The target is a eukaryotic E3 ubiquitin-protein ligase, or possibly one domain of it.

Target sequence: MRFHQSRQSLPGYYDCGTITIDYSFPSGTQRPEHPNPGQRYDGTHRTAYLPDNYEGREVLQLLRRAFDARMVFTVGTSVTSGQQNQVTWNDIHHKTSMSGGPQGFGYPDPGYLRRVKEDLAAKGIR

Starting minibinder: QPRLTPEQQTRLMRKDPDFRAWVRVQGATPHPPDDPEEFYRMLRAFRKAKRWKRKHPGAPFPKL

Modelled complex:
Amino acid sequence: MRFHQSRQSLPGYYDCGTITIDYSFPSGTQRPEHPNPGQRYDGTHRTAYLPDNYEGREVLQLLRRAFDARMVFTVGTSVTSGQQNQVTWNDIHHKTSMSGGPQGFGYPDPGYLRRVKEDLAAKGIR
Amino acid sequence: QPRLTPEQQTRLMRKDPDFRAWVRVQGATPHPPDDPEEFYRMLRAFRKAKRWKRKHPGAPFPKL
């Protein structure tokens, strides 16, 4: 998990820049908690966005803890493609677009930072 | 009139017994896709599975 900061603002957060998160989840072998223990899975890369303000930086630290605890991603079958042994999001909602609002998995979305903290708390990340 | 977002729909669907059964048969996790196009493909697939289930009320959901 890497991140960088930029001066460009997100819709709804015009007084700060943007944190861009780059998740890199390596290929590996499924563990007992996964659907097919002992089978391989291919890694993935995902990008997500947070406002670079106090609350956004708080969420970033929680996401770091969640990623290190292997809670951001899991392995399963894609319901859209039917592909087995795929790395998928693990019930922690991310903004994967800078714009397009809640319908587009993006901004503006007042309350998103509160909701993602609730997702993290549900997994024991505080 | 507020319209449900993909996030809100996913949260409701995770509580739906039909959705939970459908996802379990796929061996999948009930998480939103990371873009709107994938989300609506999933929603269409689930709606199709529900229509099939109504025609076959004793059967488990089919795998994709």

Every structure and every effect described here comes from computer prediction, and none has been measured.

## Design 1: Pro32

We begin by changing the binder's Pro32 to Ile. The proline sits in a loop and has no consistent contact with the target.

Following this substitution, predicted binding is sharply reduced. The binder can no longer be placed reliably, so we have no new contacts to inspect. Proline restricts the backbone, and this loop may depend on that restraint. The starting design remains our template, the best so far, on which the next design is built.

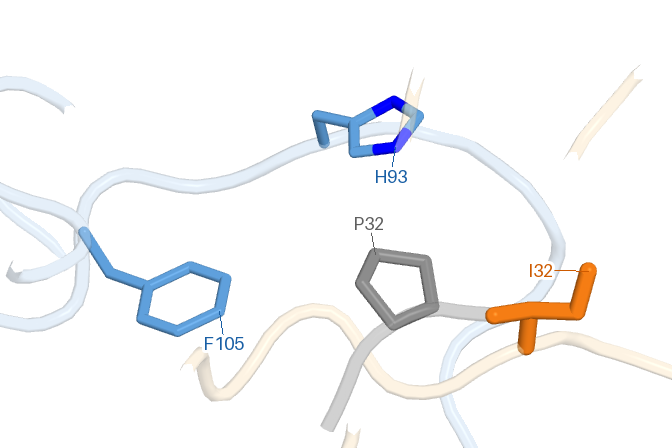
Pro32 to Ile, laid onto the earlier pose near target His93 and Phe105, with the old side chain gray, the new one orange and target residues blue. Each close-up shows one of several predicted models, with close polar atoms joined by dashes; a bond that most other predictions lack is treated as absent in the text.

## Design 2: Asp35

Further along that loop, we change Asp35 to Thr. The aspartate only grazes the target's Phe105.

Once threonine is introduced, the predicted interaction strengthens, and this becomes the template. Thr35 also just grazes Phe105, but the binder's His31 now meets target Thr88, and its Pro32 meets target Trp89. Perhaps an uncharged residue sits more comfortably beside the aromatic ring, or its branched side chain helps shape the loop.

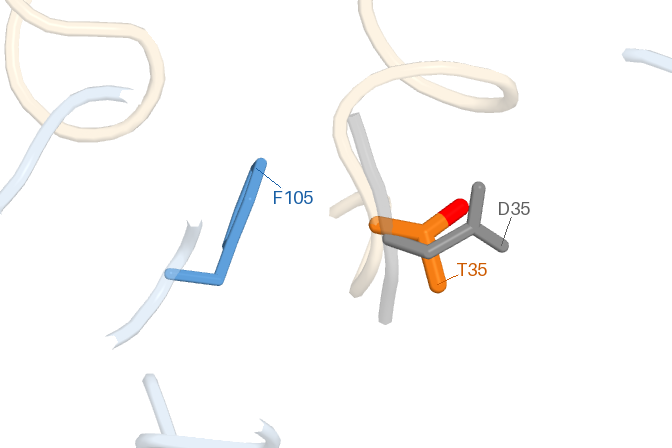
Asp35 to Thr, shown with target Phe105.

## Design 3: Met42

In the binder's third helix, Met42 rests against target Val79. We change it to Ile.

At a glance, the substitution seems to hurt predicted binding, so we keep methionine. Ile42 touches both Val79 and Thr80 of the target, and the added contact does not explain the loss. A flexible methionine may fit this spot better than a side chain that branches near the backbone.

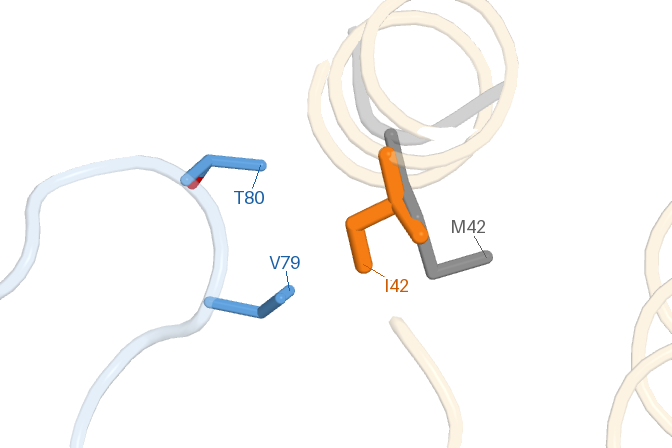
Met42 to Ile, shown with target Val79 and Thr80.

## Design 4: Gln26, Thr35, Tyr40 and His56

Now we combine Gln26 to Asn, Thr35 to Asp, Tyr40 to Arg and His56 to Asn. In the template, Gln26 in the second helix and His56 in a loop have no regular partner. Thr35 brushes target Phe105, and Tyr40 in the third helix brushes target Gln103.

What follows for predicted binding is impairment, and the template stays. Asn26 gains a backbone hydrogen bond to target Thr77, but Arg40 and Asn56 find no lasting contact, and the binder's Thr10 and Arg11 leave target His93. The return of Asp35 is a suspect, though we cannot separate it from the others.

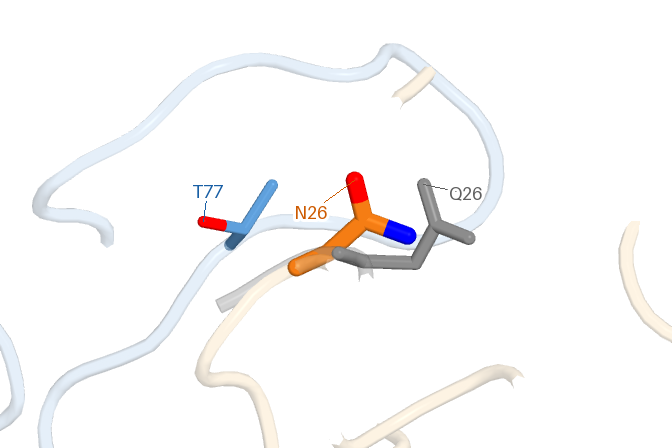
Gln26 to Asn near target Thr77, with the old binder laid onto the new pose.

## Design 5: Pro6

Over in the binder's first helix, we change Pro6 to Ile. Its ring lies against target Gln103 and Phe105.

The short version is that predicted binding is much worse. No dependable complex emerges, and we keep proline. Being hydrophobic appears insufficient here: the compact ring may matter, or the way proline starts a helix.

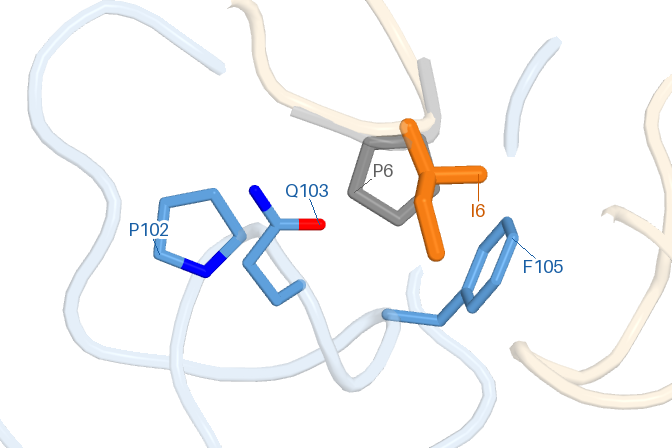
Pro6 to Ile, shown with target Pro102, Gln103 and Phe105.

## Design 6: Arg11

In the same helix, Arg11 leans on target His93 and forms a salt bridge with target Asp119. We change it to Ser.

With this substitution, modelled binding is reduced, so arginine stays. Ser11 makes no sustained contact, and the binder's Thr10, Arg14 and Pro32 lose contacts too, despite some gains elsewhere. Serine is probably too short to reach His93, and it has no charge to offer Asp119.

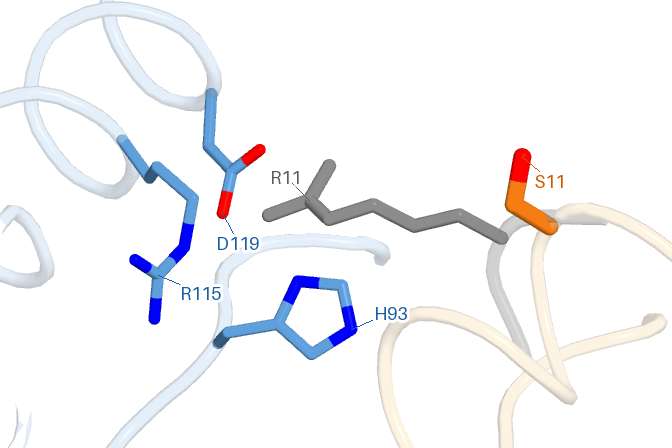
Arg11 to Ser, shown with target His93, Arg115 and Asp119.

## Design 7: His31, Pro32, Asp34 and Thr35

Back in the binder's central loop, we make His31 to Asn, Pro32 to Asn, Asp34 to Asn and Thr35 to Asp. His31 touches target Thr88, Pro32 lies against target Trp89, Asn90 and His93, and Thr35 skims target Phe105. Asp34 forms a salt bridge with target Arg46 and hydrogen bonds with target Trp89 and Thr96.

Once these are introduced, the predicted interaction weakens drastically, and we discard them. The binder's position becomes uncertain. Asparagine at 34 cannot form the salt bridge, which is a plausible cause, but much of the loop has changed with it.

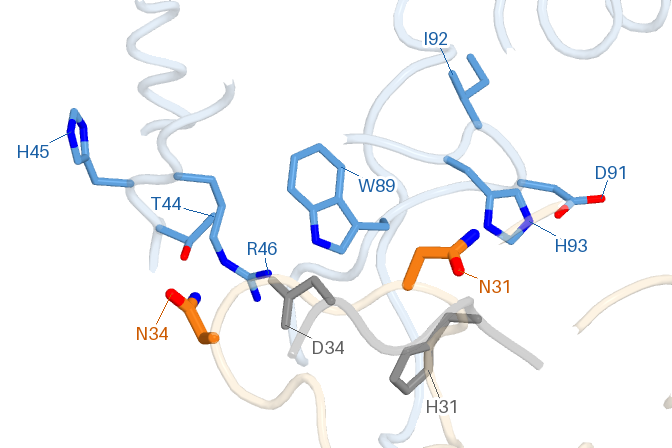
Asp34 to Asn and His31 to Asn, laid onto the earlier pose near target Arg46, Trp89, Asp91 and His93.

## Design 8: Ala28

Just after the binder's second helix, Ala28 sits against target Thr77. We change it to Ile.

Our quick reading is that this seems to hurt predicted binding, and alanine stays. Ile28 contacts target Val79 in place of Thr77, while the binder's Thr10 slips off target His93. The bulkier side chain may not fit close to Thr77, nudging the binder out of position.

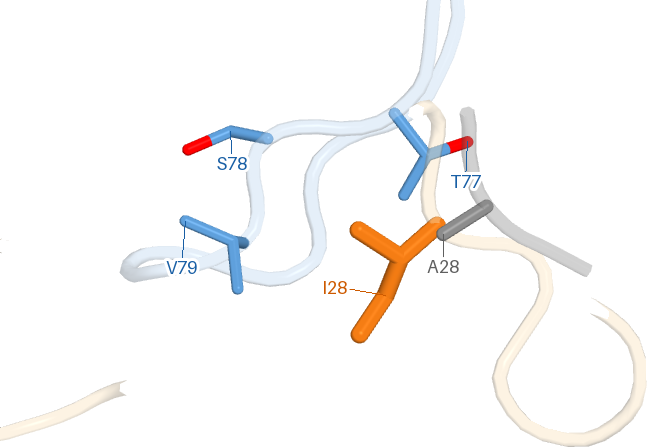
Ala28 to Ile, shown with target Thr77, Ser78 and Val79.

## Design 9: Pro6

We return to the binder's Pro6, beside target Gln103 and Phe105, and this time change it to Asp.

The predicted consequence is severe impairment, with no trustworthy placement of the binder. We keep the template. Since a hydrophobic and a charged replacement both fare badly, the simplest inference is that proline's own shape or rigidity matters.

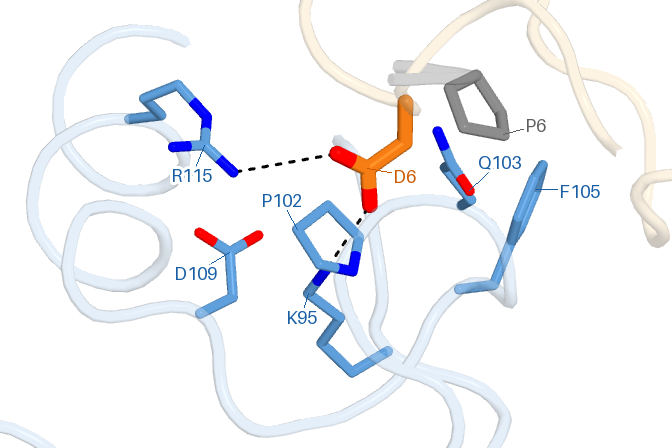
Pro6 to Asp, shown with target residues including Gln103, Phe105 and Asp109.

## Design 10: Leu64

The binder's C-terminal residue, Leu64, touches target Val79. We change it to Phe.

In short, there is likely no change in predicted binding, and we retain leucine. Phe64 keeps Val79 and also reaches target Gly82. The chain end may be mobile enough to accommodate either hydrophobic residue without gaining from the larger one.

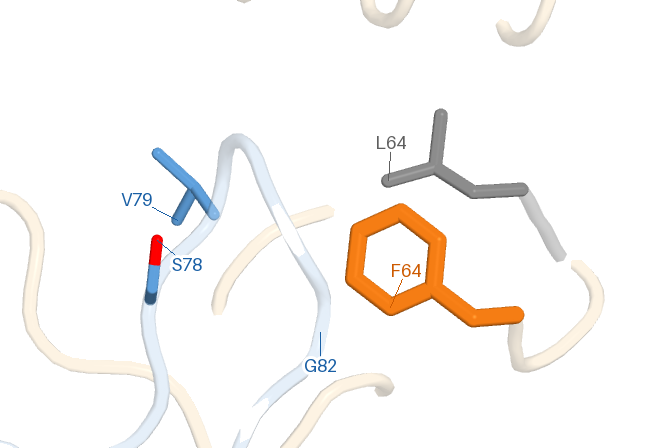
Leu64 to Phe, shown with target Ser78, Val79 and Gly82.

## Design 11: Glu7

Next is Glu7 to Asn, in the binder's first helix. The glutamate touches target His93 and forms a salt bridge with target Arg115, while lying near the like charge of target Asp109.

After this substitution, predicted binding is greatly reduced, so glutamate stays. The prediction settles on no clear arrangement. Asparagine is shorter and neutral, and losing the bridge to Arg115 probably costs more than is saved by easing the repulsion from Asp109.

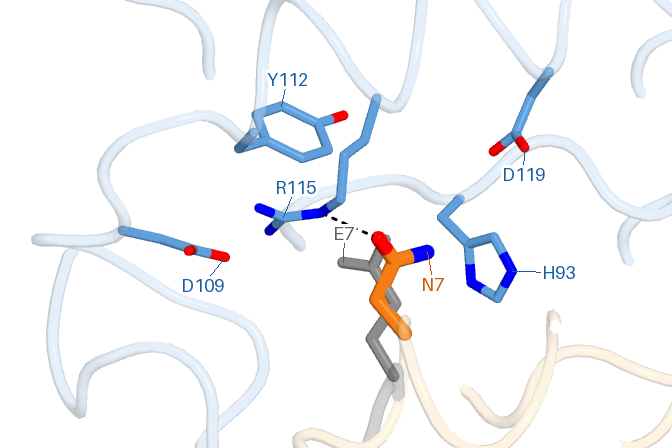
Glu7 to Asn, shown with target residues including His93, Asp109 and Arg115.

## Design 12: Pro32

We make Pro32 to Ile again, now on the template carrying Thr35. Here the proline contacts target Trp89, Asn90 and His93.

Once isoleucine is in place, the modelled interaction strengthens, and we have a new template. Ile32 lies against target Asn90, Asp91 and His93, giving up Trp89. The only sequence difference from Design 1 is at binder position 35. Thr35 may seat the loop where isoleucine can make useful contact, so the value of a substitution can depend on its neighbours.

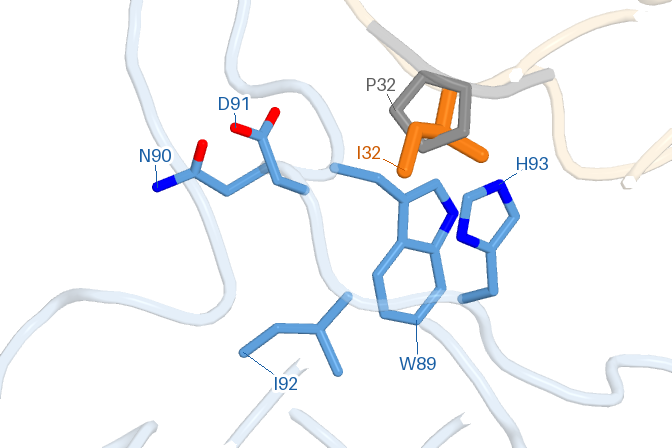
Pro32 to Ile, shown with target Trp89, Asn90, Asp91, Ile92 and His93.

## Design 13: Arg14, Val23, Ala28 and Ala45

This design combines Arg14 to His, Val23 to Leu, Ala28 to Ser and Ala45 to Leu. Arg14 in the first helix forms a salt bridge with target Asp91, and Val23 in the second touches target Val79. Ala28 meets target Thr77, while Ala45 in the third helix has no stable partner.

On a quick pass, the set seems to help predicted binding, and all of it enters the template. His14 gives up the salt bridge, Leu23 keeps Val79, and Leu45 brushes target Val79 and Thr80. Ser28 hydrogen bonds to the backbone of target Thr77, and the backbones of binder Gln26 and Gly27 now bond to that residue too. This network could explain the gain, with serine small enough to fit where isoleucine apparently does not, but no single substitution can claim the credit.

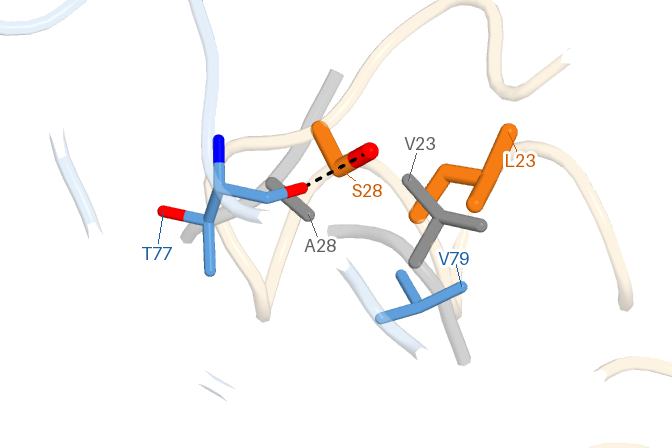
Ala28 to Ser and Val23 to Leu, shown with target Thr77 and Val79.

## Design 14: Thr35

Here we make Thr35 to Asp on its own. The binder's threonine still has only glancing contact with target Phe105.

What follows is a large impairment in predicted binding, so we keep threonine. Asp35 grazes the same ring, yet the hydrogen bonds from binder residues 26 to 28 to target Thr77 disappear. Together with Design 2, this suggests that position 35 influences how the whole loop sits, despite hardly meeting the target.

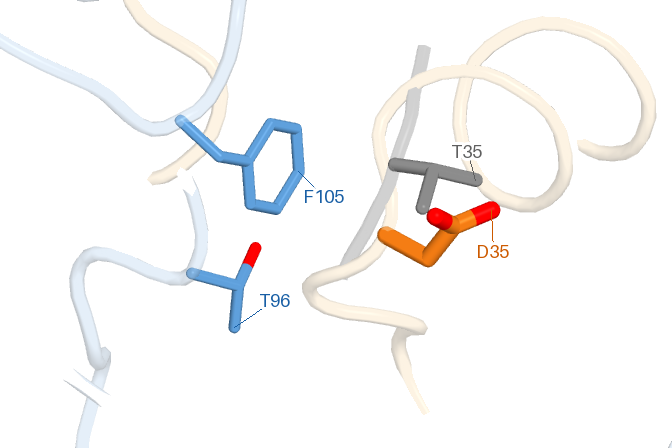
Thr35 to Asp, shown with target Thr96 and Phe105.

## Design 15: Leu23, Gly27, Asp34 and Leu45

We now make Leu23 to Phe, Gly27 to Leu, Asp34 to Val and Leu45 to Val. Leu23 rests on target Val79, and Leu45 skims target Val79 and Thr80. Gly27 bonds backbone to backbone with target Thr77, and Asp34 engages target Arg46, Trp89 and Thr96.

The brief answer is that predicted binding is far worse, and the template stands. We get no credible bound structure. Valine cannot reproduce the polar side-chain bonds of Asp34, and leucine may not suit the backbone shape at Gly27, though neither is tested alone.

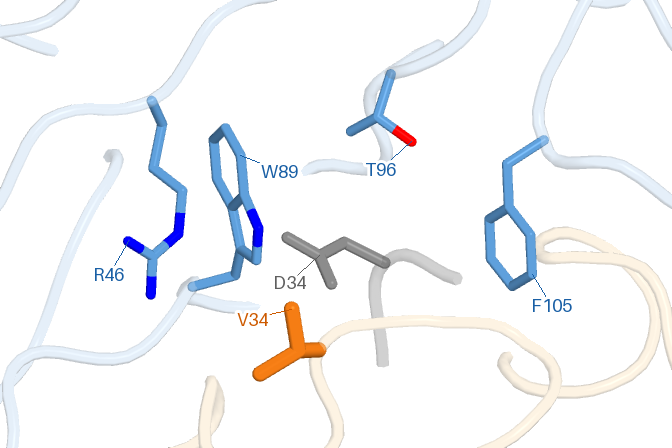
Asp34 to Val, laid onto the earlier pose near target Arg46, Trp89, Thr96 and Phe105.

## Design 16: Glu38, Arg41 and Leu45

Along the binder's third helix, we make Glu38 to Ser, Arg41 to Lys and Leu45 to Val. Glu38 hydrogen bonds to target Thr80, Arg41 lies against it, and Leu45 lightly touches both it and target Val79.

Following these substitutions, predicted binding is enhanced, and all are carried forward. Lys41 hydrogen bonds to the backbone of Thr80, while Ser38 only brushes Thr80 and Val45 only brushes Val79. The binder's His31 also gains a hydrogen bond to the Val79 backbone. Smaller side chains may let this target loop settle in better, though their separate contributions are unknown.

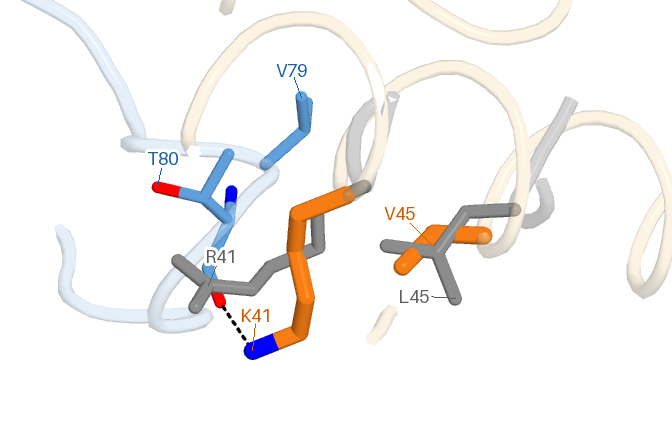
Arg41 to Lys and Leu45 to Val, shown with target Val79 and Thr80.

## What the predictions favor

Design 16 is the best overall, with a confidently modelled interface and much better predicted binding than the start. It carries Arg14 to His, Val23 to Leu, Ala28 to Ser, Pro32 to Ile, Asp35 to Thr, Glu38 to Ser, Arg41 to Lys and Ala45 to Val.

Final sequence: QPRLTPEQQTRLMHKDPDFRAWLRVQGSTPHIPDTPESFYKMLRVFRKAKRWKRKHPGAPFPKL

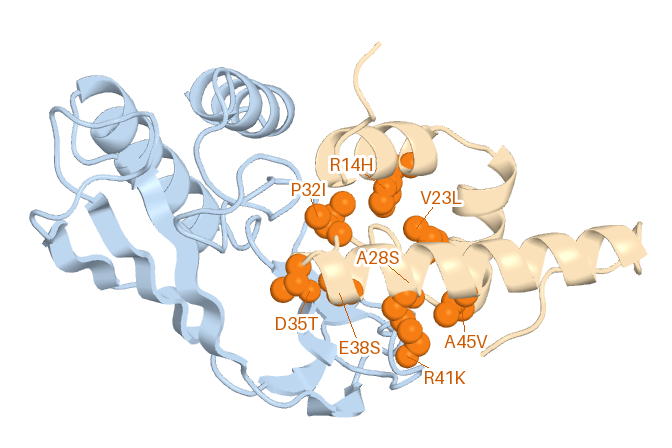
The final complex, with the target pale blue, the binder pale orange and side chains that differ from the start as orange spheres.

In the binder's first helix, the predictions favor Pro6 against target Gln103 and Phe105, and long, charged side chains at 7 and 11: glutamate for target Arg115 and arginine for target Asp119.

In the central loop, they favor uncharged Thr35 and, with it present, hydrophobic Ile32 against target His93. Asp34 looks worth keeping for target Arg46, Trp89 and Thr96, although it is only ever replaced in combination.

Around target residues 77 to 80, the favored design hydrogen bonds to the target's backbone through Gly27, Ser28, His31 and Lys41, and covers Val79 with hydrophobic Trp22, Met42 and Leu64. The support here comes mostly from contacts and grouped substitutions.

The things to avoid, by these predictions, are replacing Pro6, putting short neutral residues at 7 or 11, isoleucine at 28 or 42, and aspartate at 35.